# Recognition of a DM2 domain by a helical minibinder

A phenylalanine stood out on one helix of the target, a DM2 domain-containing protein from Hyphomicrobiales. It belonged to a site that mixed hydrophobic side chains with an asparagine and several basic residues, and a 94-residue minibinder was modelled against this surface.

Target sequence: MPTKTTDGKAGAKKAAAKPATKKAAGSKPNALQQPLQPSKELAAIVGSDPLPRGEVVSKMWDYIKKNNLQNPENKREIIADDKLKPIFGKPKVTMFEMNKHLAQHLK

Starting binder: GRRRRFERELDRMLAEFREEAKSMSVEDVIVGLLSSARVIFEEFREYLSLDEMIEMLREKVVRFLASLGFSGFLSSDEILAEIREYMERFFRSQ

Every binding effect described here, like every structure, was predicted by computation and not measured. Each mutant was made from the best design so far, called the template, and compared with it. An edit was carried forward only when its mutant became the new template.

## The middle of helix 2

The first mutant, S36H, replaced a serine on binder helix 2 that hydrogen-bonded to target N99. The predicted effect was strongly negative. The mutant could not be placed reliably on the target, so no new contacts could be read. A rigid imidazole ring may have been the wrong shape for this spot.

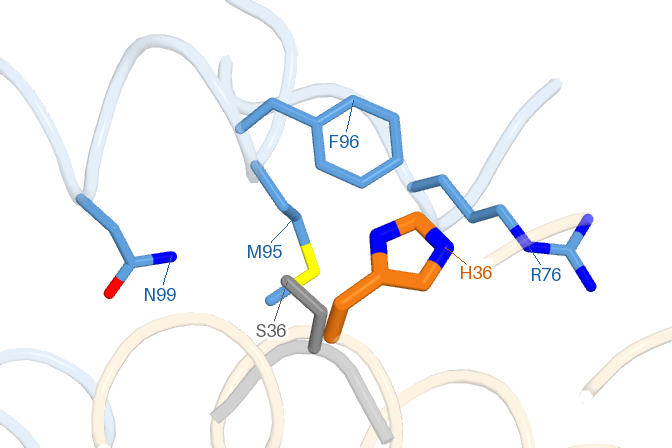
S36H beside target R76, M95, F96 and N99, with the old side chain in gray, the new one in orange and target residues in blue. Dashes in these pictures mark polar contacts in a single prediction; some don't hold up in repeat predictions, and the text doesn't count them.

Next door, S35V removed a hydroxyl that hydrogen-bonded to target W61. This edit was predicted to impair binding severely, and the binding geometry was again uncertain. Valine has no polar group on its side chain, and the position probably needed one.

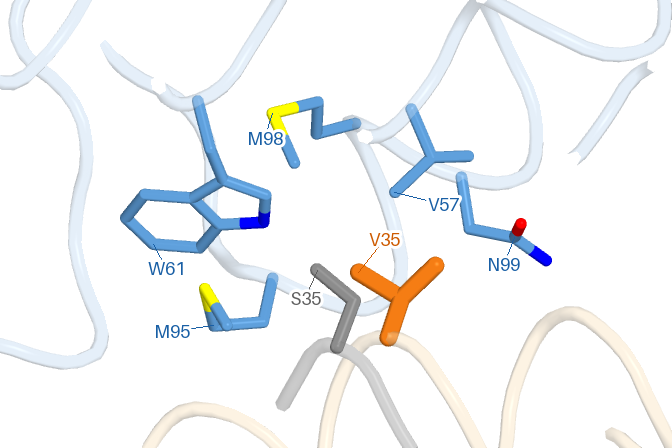
S35V among target V57, W61, M95, M98 and N99.

## Helix 1 and target F96

F17N put a small amide on helix 1 in place of a ring that rested against target F96. The predicted effect was large and positive, and the mutant became the template. Binder N17 still touched F96, while binder M24 and L33 now reached it too and binder S36 hydrogen-bonded to its backbone. Binder S35 lost its bond to target W61, and binder R38 no longer lay near the like charge of target K65. The bulky F17 had probably kept the target's ring from settling between the binder's helices.

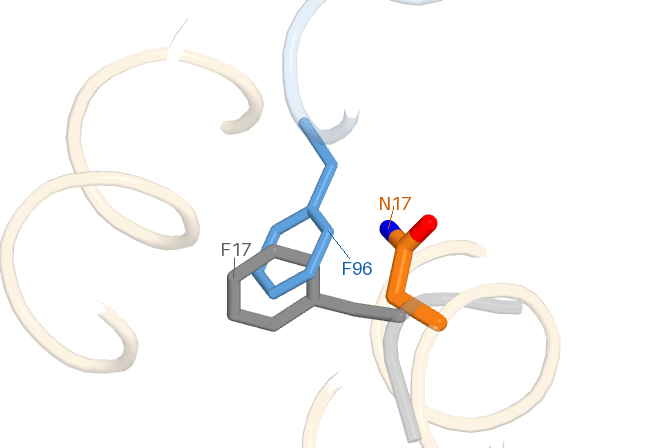
F17N next to target F96.

One turn along, E20W replaced a glutamate that touched target F96, formed a salt bridge with K100 and lay near the like charge of E97. The edit was predicted to impair binding. Tryptophan contacted the same residues, but the binder shifted, bringing its S35 against target V57. The indole apparently did not compensate for the loss of a flexible, charged side chain.

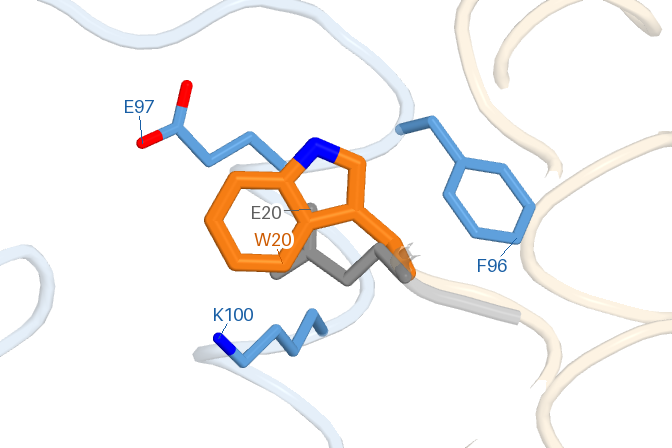
E20W with target F96, E97 and K100, the old binder superimposed on the new pose.

## From target R53 to the R76 loop

Early in helix 2, D28W exchanged an aspartate that made a salt bridge with target R53 and touched A103. The predicted effect was positive, and W28 entered the template. The indole lay against target R53, N99, L102, A103 and L106. Covering this broad, partly hydrophobic patch was probably worth more than the ion pair.

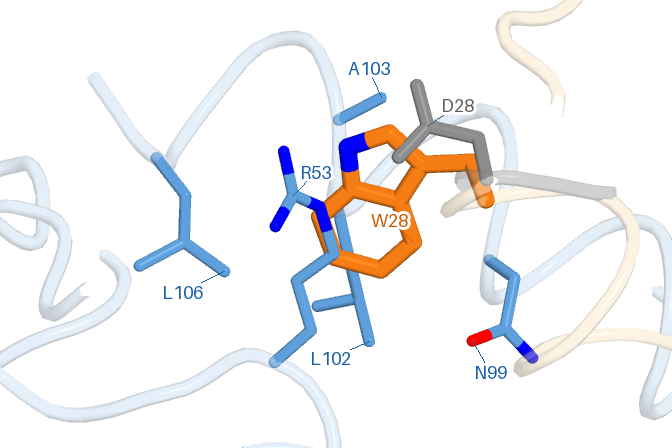
D28W with target R53, N99, L102, A103 and L106.

E9L took away a helix 1 glutamate that was paired with target R76. Predicted binding was essentially unchanged. Leucine found no lasting partner, and contacts from binder A21 to target F96 and from binder I40 to target R76 lapsed. The salt bridge seemed to contribute little, as is common for ion pairs exposed to water.

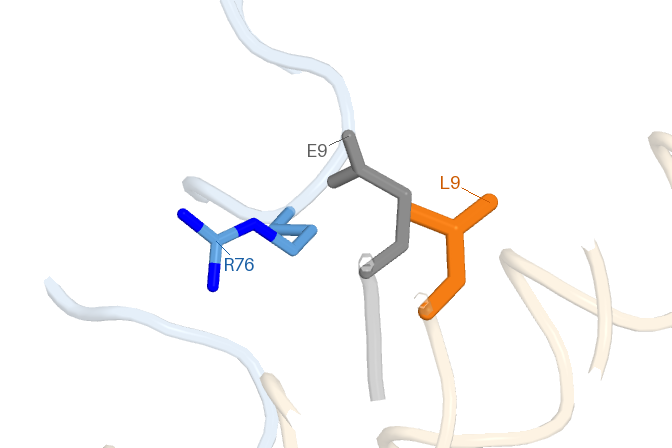
E9L and target R76.

S35T added a methyl group to binder S35, which in this template hydrogen-bonded to target N99. The predicted effect was neutral. Threonine kept that bond and also touched target V57 and M95. Because threonine resembles valine in shape, the missing hydroxyl was the likelier problem in S35V, although the two mutants came from different templates.

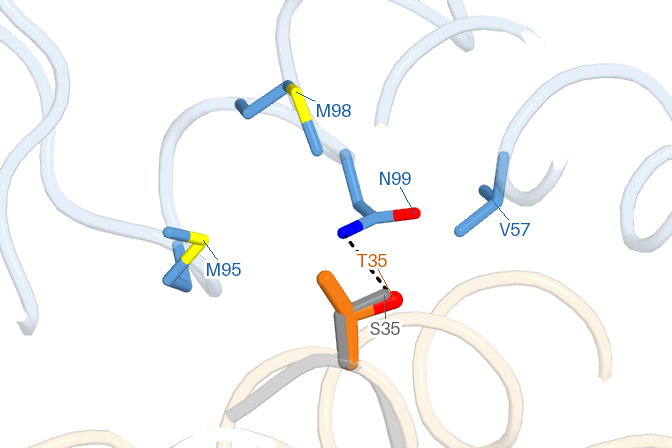
S35T with target V57, M95, M98 and N99, the old binder overlaid on the new pose.

In E20F, a phenyl ring replaced the binder glutamate that now lay against target F96 and the similarly charged E97. The mutant was predicted to bind far less well. The ring kept both neighbors, but the binder moved, and its A21, M24 and L33 all left F96. Salt bridges formed from binder E16 and R89 to target R76 and E55, respectively, and binder F73 met target L32. Both aromatic residues tried at position 20 displaced the binder, which suggested that a ring fitted poorly so close to F96.

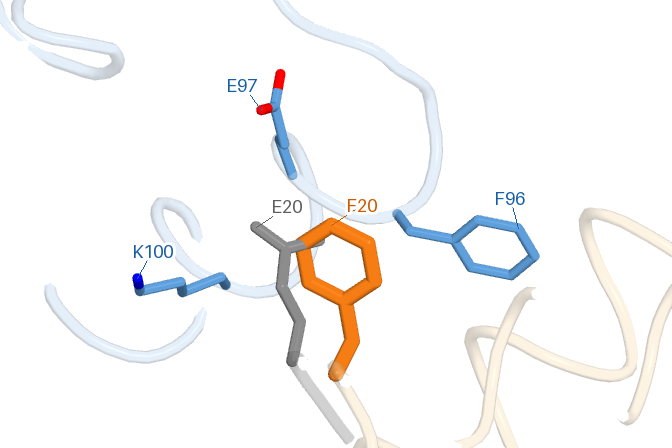
E20F beside target F96, E97 and K100.

E9R reversed the charge of the binder glutamate that bridged to target R76. A large negative effect was predicted. The two arginines lay close together and the pose changed, parting binder V39 and I40 from R76 and binder Y86 from target L32. Since leucine had been tolerated here, repulsion was a more likely cause than the missing salt bridge.

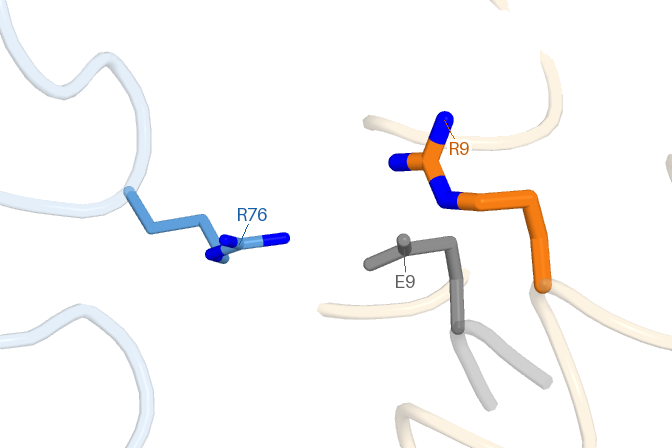
E9R and target R76.

V39M lengthened a helix 2 side chain that sat among target W61, K75, R76 and M95. It was predicted to impair binding greatly. Methionine retained only K75 and M95, and the binder was displaced. Binder S36 lost its bond to the target F96 backbone, binder I40 and Y86 lost their respective contacts with target R76 and L32, and binder R38 approached the positive target K65. The space seemed to suit a short, branched side chain better than a long one.

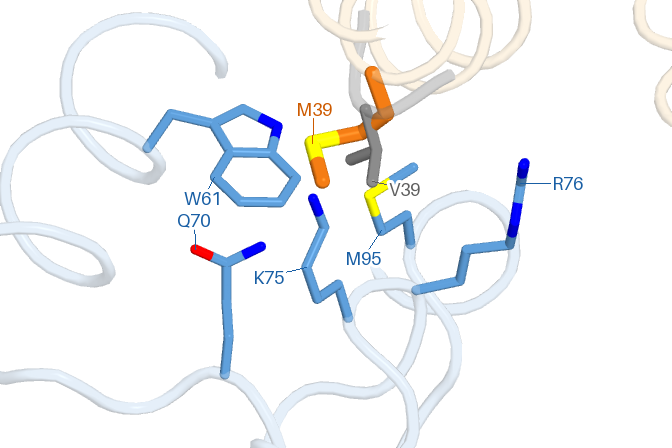
V39M among target W61, Q70, K75, R76 and M95.

## The face of helix 2 toward target V57 and M95

V31F enlarged a binder valine that rested on target R53 and V57. The edit was predicted to improve binding and was kept in the template. Phenylalanine held both contacts and added target G54, while binder E42 came against target W61. Glycine leaves a hollow on a helix surface, and the ring plausibly filled it.

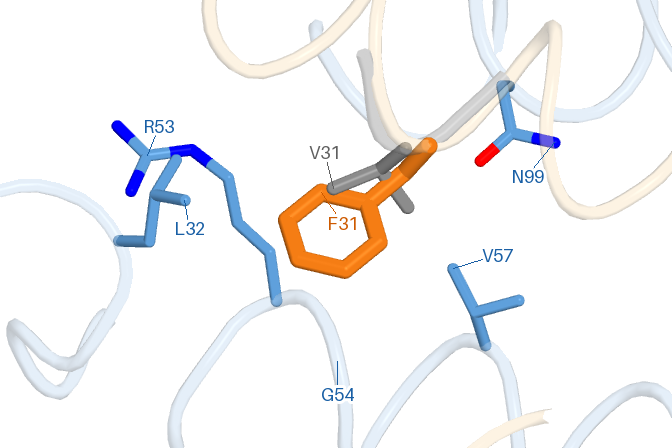
V31F with target L32, R53, G54, V57 and N99.

S36E introduced an acid where the binder's serine hydrogen-bonded to the backbone of target F96. Little change in binding was predicted. Glutamate preserved the bond, lay against target R76, M95 and F96, and formed a salt bridge with R76. Binder E16 also paired with that arginine, whereas binder E9, I40 and E43 let go of it, so R76 may simply have traded partners. Unlike histidine in the starting design, this larger residue was accommodated, perhaps because it could bend.

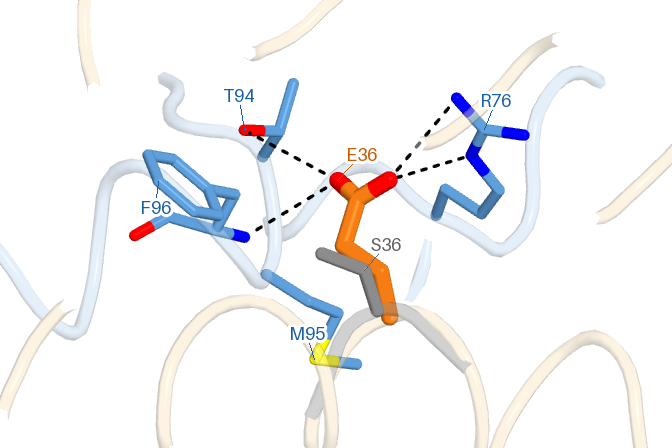
S36E beside target R76, T94, M95 and F96.

G32L gave a side chain to a binder glycine that only grazed target F96 and N99. The predicted effect was sharply negative. Leucine pressed against target M95, F96 and N99, and binder F90 reached target W61. However, binder W28 lost target N99, binder M24 lost target K100, and binder E20 moved away from target E97. Glycine had probably allowed helix 2 a close approach that leucine obstructed.

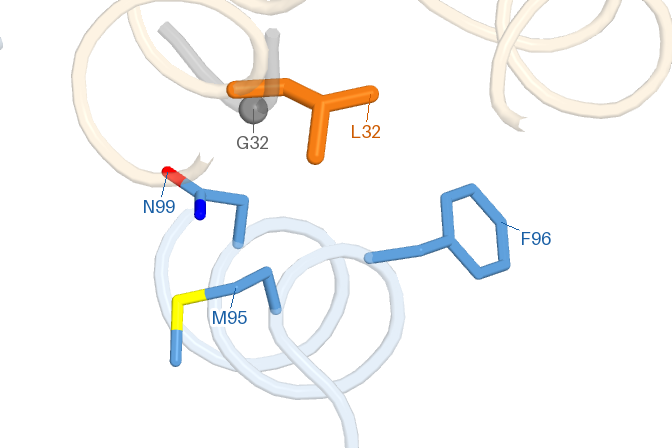
G32L with target M95, F96 and N99.

## The flanks at target L32 and R76

I30F placed a ring on helix 2 where isoleucine had only brushed target L32. Predicted binding stayed about level. The ring made fuller contact with L32, and binder F73, L74 and R89 engaged target L32, N30 and S58, respectively. Meanwhile binder V39 and E42 left target W61, and binder E82 lost its hydrogen bond to the backbone of target Q33. Gains on one side appeared to cancel losses on the other.

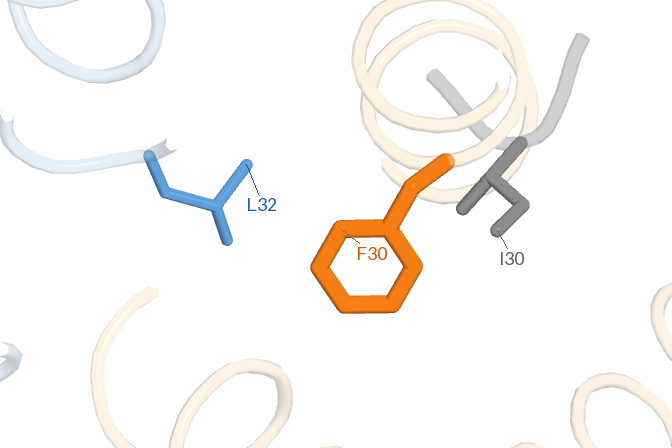
I30F next to target L32.

E27R reversed a charge near the start of helix 2, where glutamate lay against target L32 and R53. Its predicted effect was negative. Arginine kept those neighbors, touched target A31 and hydrogen-bonded to its backbone, but it also brought positive charge close to R53. Binder F90 moved from target V57 to W61, binder E42 left W61, and binder E82 lost its bond to target Q33. Repulsion from R53 probably outweighed the new hydrogen bond.

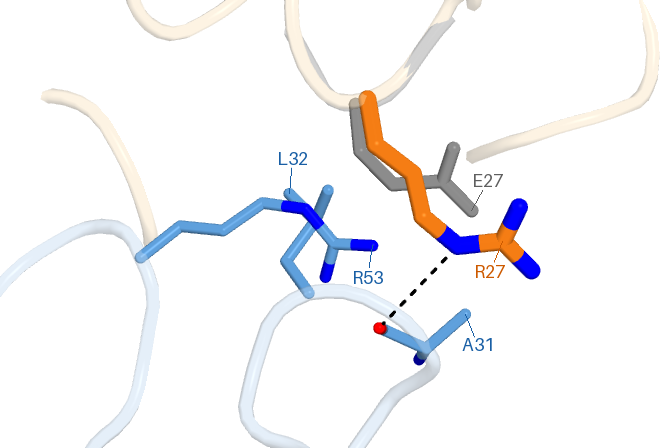
E27R with target A31, L32 and R53.

On helix 5, Y86L replaced a tyrosine that touched target L32 and Q33 and hydrogen-bonded to the L32 backbone. This edit was predicted to improve binding, and the mutant became the template. Leucine made only marginal contact with L32, and the bond from binder E82 to the Q33 backbone disappeared. The contacts did not explain the gain.

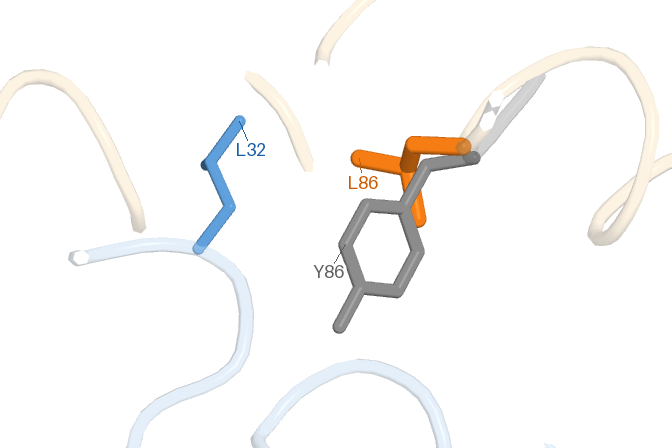
Y86L and target L32, with the old binder superimposed on the new pose.

E16D shortened a helix 1 glutamate that had no persistent contact with the target. No appreciable effect on binding was predicted. Aspartate likewise found no partner, although binder E82 gained a hydrogen bond to the backbone of target L32. Position 16 seemed too peripheral for the length of its acid to matter.

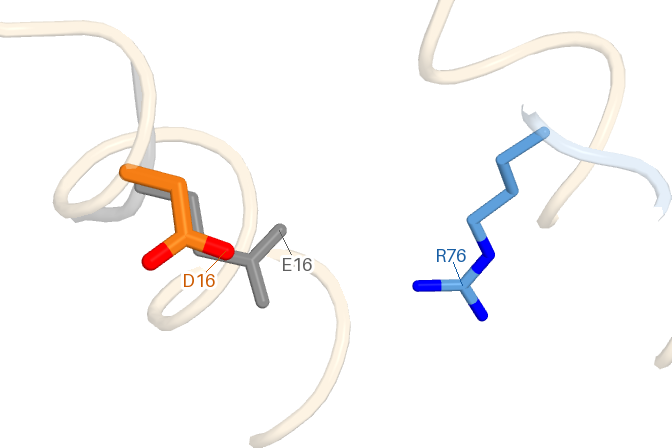
E16D and target R76.

## The interface as a whole

The best design was F17N/D28W/V31F/Y86L. Its interface was modelled with confidence, and it was predicted to bind far better than the starting binder.

Final binder: GRRRRFERELDRMLAENREEAKSMSVEWVIFGLLSSARVIFEEFREYLSLDEMIEMLREKVVRFLASLGFSGFLSSDEILAEIRELMERFFRSQ

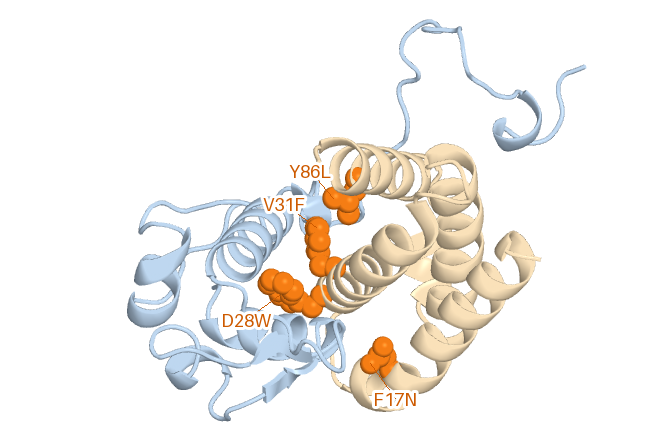
The whole final complex, with the target in pale blue, the binder in pale orange and the side chains that differ from the start as orange spheres.

The predictions favored a binder that left room for target F96 and filled the surface around target R53. Near F96, this meant the compact asparagine over phenylalanine at binder position 17, with hydrophobic M24 and L33 alongside and glycine at 32. Near R53, it meant large aromatic residues, with tryptophan at binder position 28 reaching target L102, A103 and L106, and phenylalanine at 31 covering target G54 and V57. Further along helix 2, the predictions favored a hydroxyl at 35 for target N99, serine or glutamate at 36 to bond with the target F96 backbone, and the short valine at 39. Leucine was preferred to tyrosine at binder position 86, for reasons that remained unclear.

The predictions argued against aromatic rings at binder position 20, leucine at 32, valine at 35, histidine at 36 and methionine at 39. They also disfavored arginine at binder positions 9 and 27, opposite target R76 and R53. A salt bridge to either target arginine could be given up, but placing a positive charge beside one was predicted to impair binding.